Designing a nanobody against a Bacillales transcriptional repressor

This site on a transcriptional repressor from Bacillales mixes greasy and acidic side chains on helices with a loop of polar, basic and aromatic residues. A binder has to cover the nonpolar surface without stranding polar groups that would otherwise sit in water. All structures and binding outcomes here are computed, and none has been tested experimentally.

Target sequence: MDDHIVSVTQQVKHLGKRLTIQRRAVLLLMLTTRKFYTAKDIYHALKNEMPNITLSTVYTSLRFFVKMGIFKEHVHHDSPNQFECVVTMDEIQLPEVI

Starting nanobody (VHH): QVQLVESGGGLVQAGGSLRLSCAASGLTLSRYAMGWFRQAPGKEREFVAAISVLGSTNYADSVKGRFTISRDNSKNTQYLQMNSLKPEDTAVYYCAALDPIRRVSAENVEYWGQGTQVTVSS

Structure prediction before any mutation:
């Protein structure tokens, strides 16, 4: 595990009490995969479990983890931006639900 | 090496019940959306049921209220409880490990099981 990944894991661990249920759900989904997804992909995946979730909430959650260095945002001119998780589930401890 | 191995199929009278199991090896089942598809002779493979990484379930209209998908992560196994079976449910049932985020469809299946025959007599 490189030093960047360890630092990100520690940051998420320290913020565990402050993660909303929506942010935790976005994190858990993205930790399962190395593929690129749009906010709409994530929104549709979460809608069945969280019927009241909005696309805006999904975007803000994704951008929160981009700022933390856990996700990376890929900007595209002619298509929706895509997000990827740059850490693995084995490289991060999942925050506890508060 | 990934394997999905179905069991629990067989012959049952209409109105009866069966429980299918799918044991996974070579993958951690909790990291996938898991599902069941079925294929009757001469027909295309069709969606039956799925369970997301987060535990949300989705069912084909033809099986809603009769079938229940579940999983046991400690056994790396998923299940399909099939109640009130009809002759129309006769098919080979396939376990599927699906992309955890993309929509549920056969195109997004990453691994298939070998299939188990379910035959419902009238």
């Amino acid at each position: 595990m490189d030093d960047h990944i360890v630092s990100v894991t520690q940051q998420v661990k320290h913020l565990g009490k402050r993660l909303t249920i929506q942010r935790r759900a976005v994190l858990l989904l993205m930790l399962t995969t190395r593929k690129f997804y749009t906010a709409k992909d994530i929104y549709h995946a979460l809608k069945n479990e969280m019927p009241n979730i909005t696309l805006s909430t999904v975007y803000t959650s994704l951008r929160f983890f981009v700022k933390m260095g856990i996700f990376k945002e890929h900007v595209h001119h002619d298509s929706p931006n895509q997000f990827e998780c740059v850490v693995t589930m084995d490289e991060i401890q999942l925050p506890e639900v508060i | 090496q990934v394997q999905l191995v179905e069991s629990g199929g067989g012959l049952v009278q209409a109105g009866g019940s069966l429980r299918l199991s799918c044991a996974a090896s070579g993958l951690t089942l909790s990291r996938y959306a898991m599902g069941w598809f079925r294929q009757a002779p001469g027909k295309e493979r069709e969606f039956v049921a799925a369970i997301s990484v987060l535990g949300s379930t989705n069912y084909a209209d033809s099986v809603k209220g009769r079938f229940t998908i579940s999983r046991d992560n400690s056994k790396n196994t998923q299940y399909l409880q099939m109640n009130s079976l009809k002759p129309e449910d006769t098919a080979v049932y396939y376990c599927a490990a699906l992309d955890p985020i993309r929509r549920v469809s056969a195109e997004n299946v990453e691994y298939w099981g070998q299939g188990t025959q379910v035959t419902v007599s009238s």

Numbering is sequential along each chain, with no antibody scheme. Each round mutates the parent sequence, meaning the best design so far, and is compared with it.

Round 1 tries Ser56Asp in the binder's CDR2. The starting design has no dependable pose, so Ser56 has no known partners. The variant is predicted to show weaker binding than the parent. It also lacks a settled pose, leaving no contacts to explain the result.

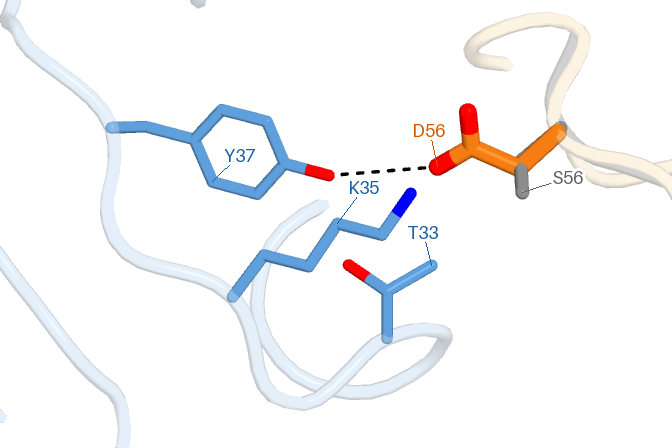
Ser56Asp near target Thr33, Lys35 and Tyr37, with the old binder laid onto the new pose; old side chains are gray, new ones orange and target residues blue. In every panel, a dashed line is a polar contact in that particular model; a bond that most other predictions lack is treated as absent in the text.

Round 2 pairs Ser52His with Leu54Tyr, at CDR2 positions whose contacts are likewise unknown. Predicted affinity is compromised. The placement stays uncertain, and neither mutation can be blamed individually.

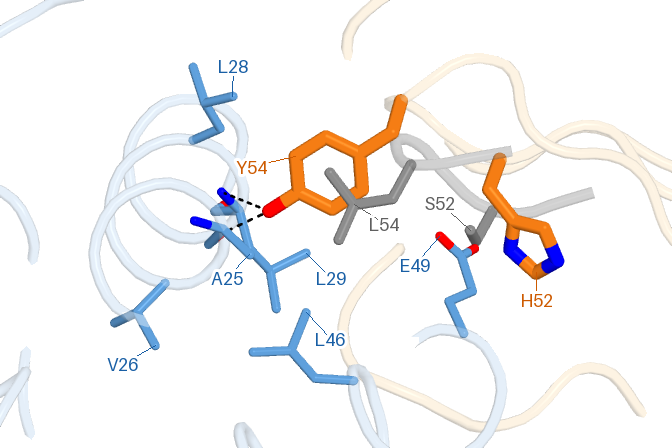
Ser52His and Leu54Tyr near target Ala25, Leu29, Leu46 and Glu49.

Round 3 changes the same unplaced leucine alone, as Leu54Phe. This is predicted to strengthen binding greatly, and it enters the parent sequence. A confident pose appears, with Phe54 against target Ala25, Leu28, Leu29, Leu46, Glu49 and Ile98. A broad nonpolar ring probably covers this largely hydrophobic helical patch well enough to anchor the binder.

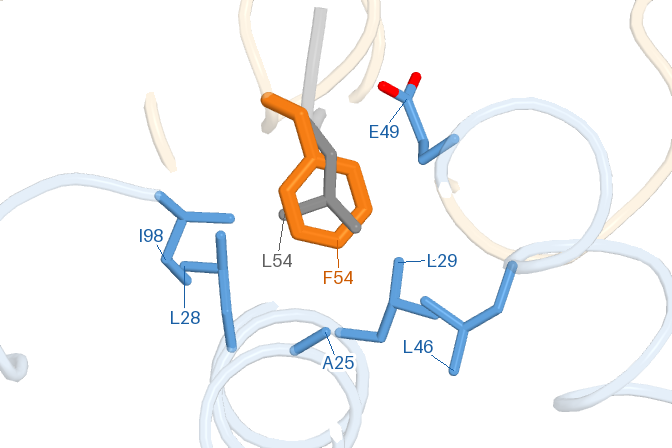
Leu54Phe with target Ala25, Leu28, Leu29, Leu46, Glu49 and Ile98.

Round 4 makes Pro100Tyr in CDR3, where the proline rests against target Thr32 and Thr33. Engagement is expected to be severely impaired. The pose becomes unreliable, perhaps because tyrosine is too bulky or the loop needs proline's restricted backbone.

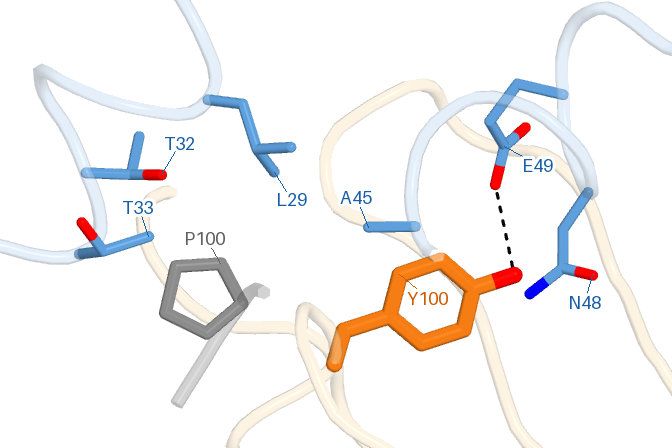
Pro100Tyr near target Leu29, Thr32 and Thr33.

Round 5 tests Arg31Ser in CDR1. The arginine lies against target Thr32 and Met89 and forms a salt bridge with Asp90. The mutation is expected to reduce binding. Serine only grazes Thr32, and the binder's Phe54 loses target Ala25 and Ile98. So short a side chain probably leaves this edge poorly supported.

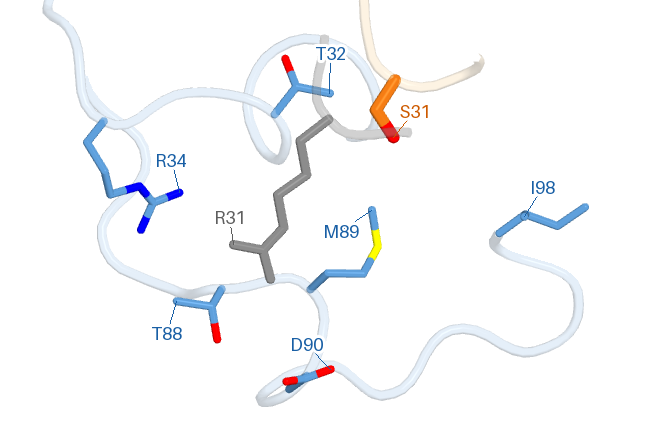
Arg31Ser with target Thr32, Met89 and Asp90.

Round 6 tries Ile101Leu, at a CDR3 residue nestled among target Leu29, Met30, Tyr37, Asp41 and Ile42. The variant is predicted to show far weaker binding. No convincing pose remains. Since leucine and isoleucine are isomers, the fit seems to depend on where the side chain branches.

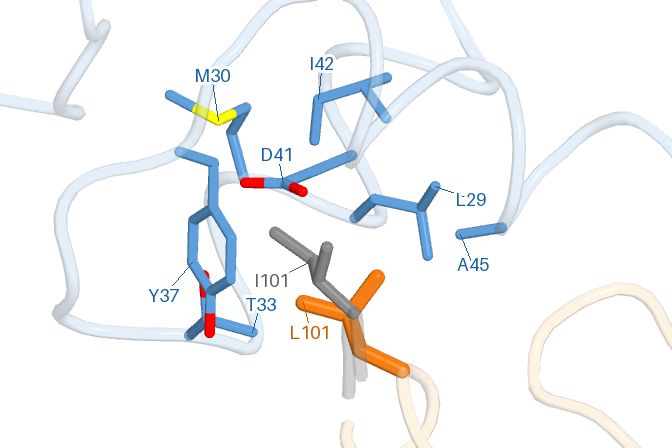
Ile101Leu with target Leu29, Met30, Tyr37, Asp41 and Ile42.

Round 7 makes Phe54Val, replacing the ring that covers the helical patch around target Leu29 and Leu46. Predicted affinity is badly compromised. The pose is no longer trustworthy, and valine is probably too short to span the patch.

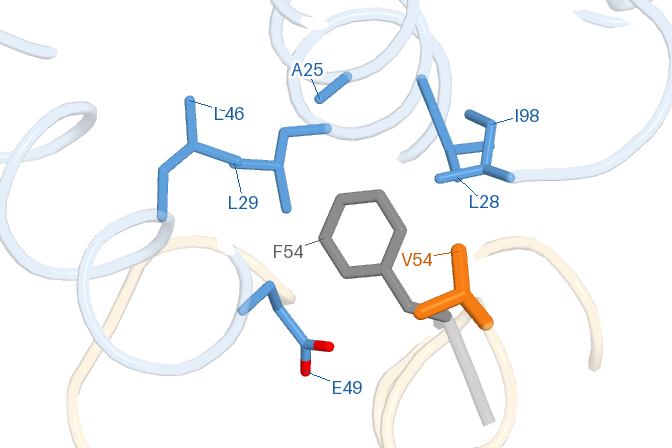
Phe54Val laid onto the earlier pose, with target Ala25, Leu28, Leu29 and Leu46.

Round 8 combines Asp99Glu and Arg102Ile in CDR3. Both original residues lean on target Tyr37, and Asp99 also hydrogen bonds to it and pairs with target Lys35. The mutations are predicted to weaken binding sharply. This binder cannot be placed confidently. A longer acid could misalign the polar contacts, or isoleucine could fit poorly, and the two effects cannot be separated.

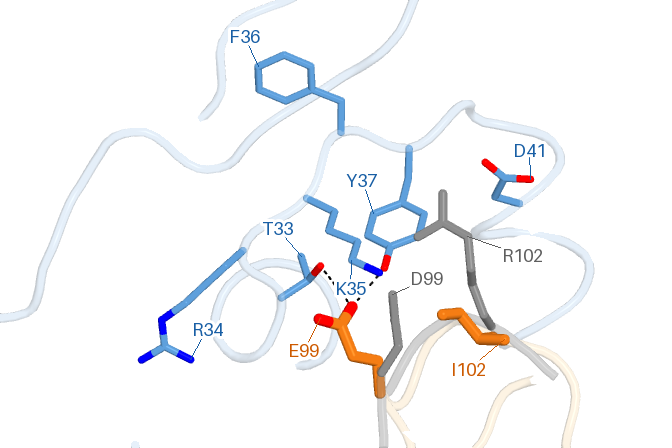
Asp99Glu and Arg102Ile near target Lys35, Phe36 and Tyr37.

Round 9 tests Pro100Leu, again at the proline beside target Thr32 and Thr33. Modelled engagement is heavily impaired. As with tyrosine, the pose is lost, suggesting that hydrophobicity cannot substitute for proline's compact, rigid ring.

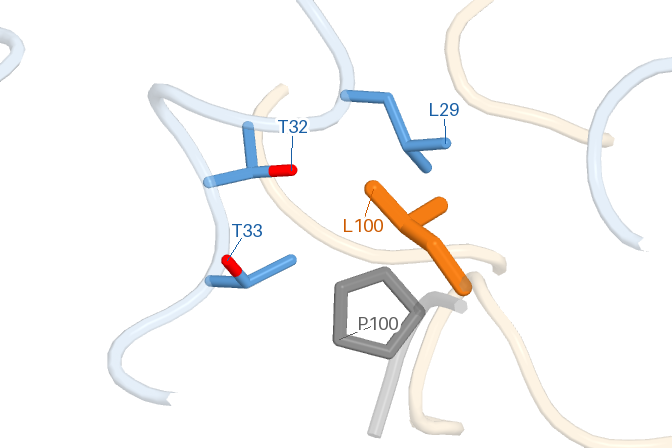
Pro100Leu near target Leu29, Thr32 and Thr33.

Round 10 tries Arg31Gln, at the arginine touching target Thr32, Met89 and Asp90. Binding is expected to fall. Glutamine merely brushes Thr32 and Met89, and the binder's Phe54 loses target Ile98. A neutral amide apparently replaces neither the packing nor the salt bridge.

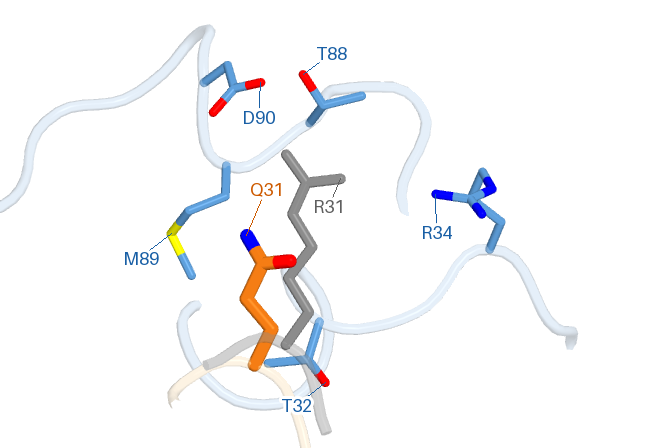
Arg31Gln with target Thr32, Met89 and Asp90.

Round 11 gives that same arginine a nonpolar replacement, Arg31Ile. The variant is predicted to bind on par with the parent, which is retained. Isoleucine keeps the packing against target Thr32 and Met89, though the salt bridge and Phe54's contact with target Ile98 disappear. Good packing here seems able to make up for the missing charge.

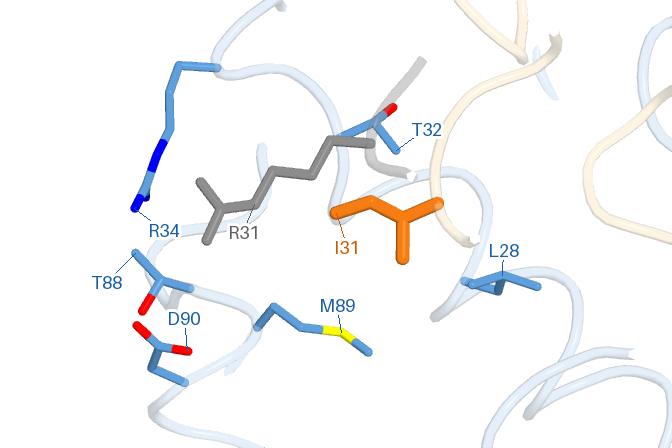
Arg31Ile with target Thr32, Met89 and Asp90.

Round 12 pairs Arg31Leu with Glu110Tyr. Arg31 still has its contacts with target Thr32, Met89 and Asp90, while Glu110 in CDR3 forms a salt bridge with target Lys35. Predicted affinity is improved, and both mutations are carried forward. Leu31 sits against Met89, and Tyr110 hydrogen bonds to target Tyr37. The binder's Tyr32 gains target Thr32, and Pro100 gains target Leu29. Meanwhile Phe54, Asp99 and Ile101 lose target Ile98, Lys35 and Ile42, respectively. The new packing and hydrogen bond may outweigh the lost ion pairs, but neither mutation can take sole credit.

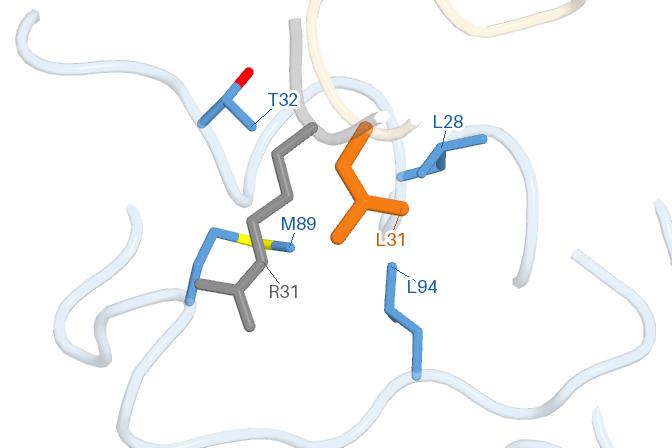
Arg31Leu near target Leu28, Thr32 and Met89, with the old binder laid onto the new pose.

Round 13 makes Asn108Asp, at a CDR3 residue with no consistent target contact. This is predicted to weaken binding. Asp108 and Asp99 both gain salt bridges to target Lys35, Leu31 gains a backbone hydrogen bond to target Thr32, and the binder's Tyr32 reaches target Met89. However, Tyr110 loses its hydrogen bond to target Tyr37. That loss may matter more than the gains, although the contacts do not settle it.

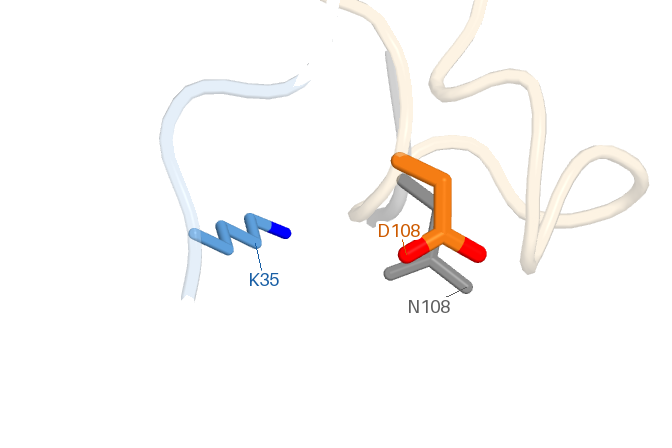
Asn108Asp with target Lys35.

Round 14 tests Tyr111Asp, at another CDR3 residue without a regular partner. Engagement is expected to be enhanced, and the mutation joins the parent sequence. Asp111 forms a salt bridge with target Arg34. It probably helps by pairing with that positive charge at no apparent cost to other contacts.

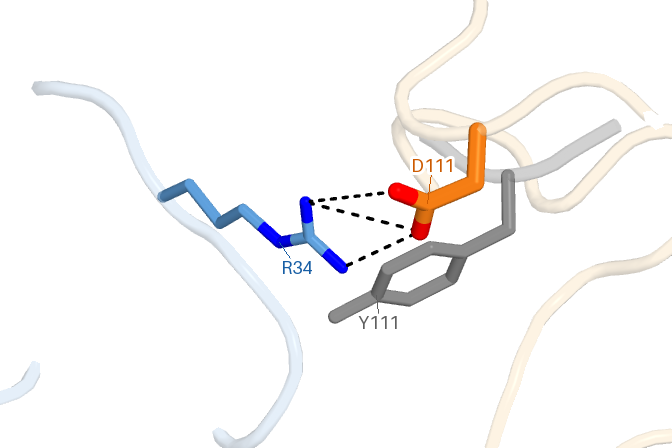
Tyr111Asp with target Arg34.

Round 15 tries Ser56Lys, where the serine now hydrogen bonds to target Glu49. The expected effect on binding is essentially nothing, so serine stays. Lysine only skims target Asn48 and Glu49, forming no salt bridge. The serine's hydrogen bond therefore looks dispensable.

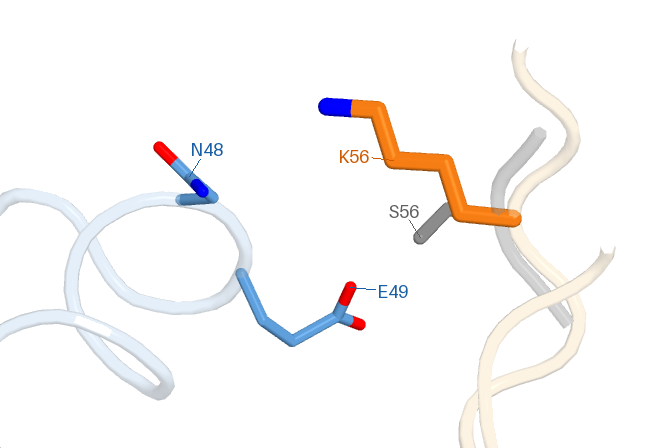
Ser56Lys with target Asn48 and Glu49.

Round 16 combines Ser52Pro and Phe54Leu. Ser52 has no persistent contact, while Phe54 covers target Ala25, Leu29, Leu46 and Glu49. The variant is predicted to show far weaker binding. No reliable pose emerges, which could reflect proline distorting CDR2, the loss of the aromatic ring, or both.

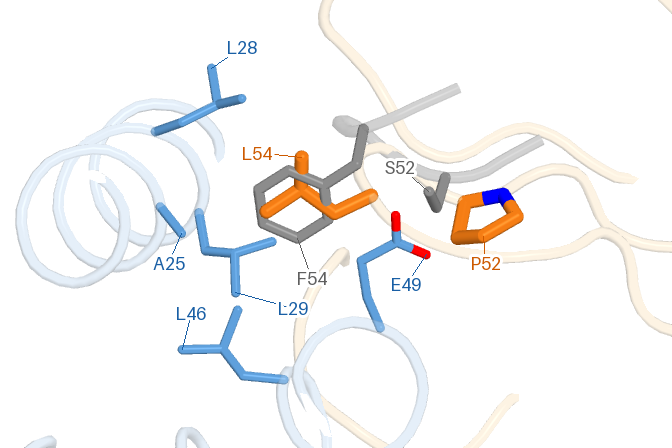
Ser52Pro and Phe54Leu near target Ala25, Leu29, Leu46 and Glu49.

Round 17 pairs Phe54Leu, on that same patch, with Arg102Met. The arginine lies against target Tyr37 and hydrogen bonds to the backbone of target Phe36. Predicted affinity is about unaltered, and the parent is kept. Leu54 contacts target Ala25, Leu28, Leu29 and Glu49, while Met102 retains Tyr37 without the hydrogen bond. The binder's Ser52 gains a hydrogen bond to Glu49, and Ser56 packs against it. Leucine thus seems adequate in this more developed interface, which casts suspicion on the proline in round 16.

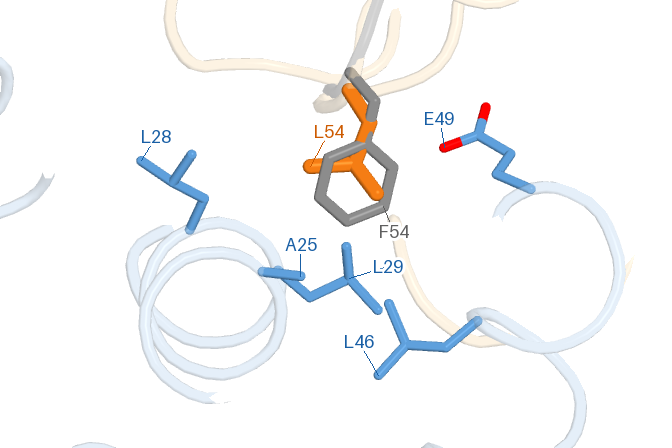
Phe54Leu near target Ala25, Leu28, Leu29 and Glu49, with the old binder laid onto the new pose.

The best design overall comes from round 14 and carries Arg31Leu, Leu54Phe, Glu110Tyr and Tyr111Asp. It has a confidently modelled interface and is predicted to bind far better than the start.

Final sequence: QVQLVESGGGLVQAGGSLRLSCAASGLTLSLYAMGWFRQAPGKEREFVAAISVFGSTNYADSVKGRFTISRDNSKNTQYLQMNSLKPEDTAVYYCAALDPIRRVSAENVYDWGQGTQVTVSS

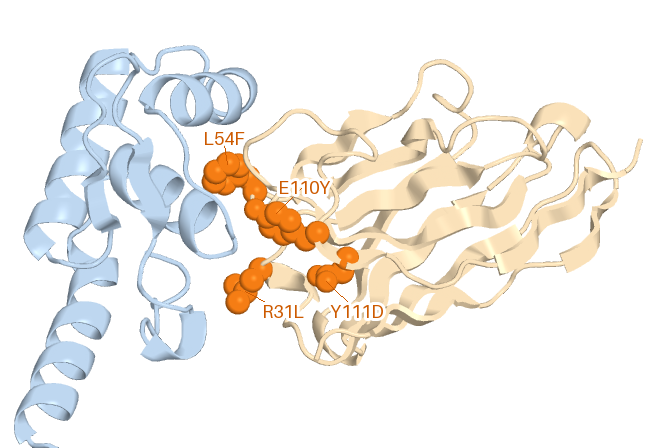
The whole final complex, with the target pale blue, the binder pale orange and side chains that differ from the start as orange spheres.

For this target, the predictions favor a closely fitted hydrophobic core around its Leu29, which the binder's Val53, Phe54, Pro100 and Ile101 all touch. Binder position 54 wants a large nonpolar side chain, with phenylalanine preferred and leucine tolerated only in a later context. Positions 100 and 101 want proline and isoleucine, and position 31 accepts a nonpolar group against target Met89.

Along the target's loop, the predictions favor Asp99 and Tyr110 hydrogen bonding to its Tyr37, a long side chain at binder position 102 lying against that ring, and Asp111 pairing with its Arg34. They argue against valine at binder position 54, reshaping 100 or 101, and serine or glutamine at 31. Added charge needs careful placement, since an acid at 108 gains a salt bridge to target Lys35 yet lowers predicted binding.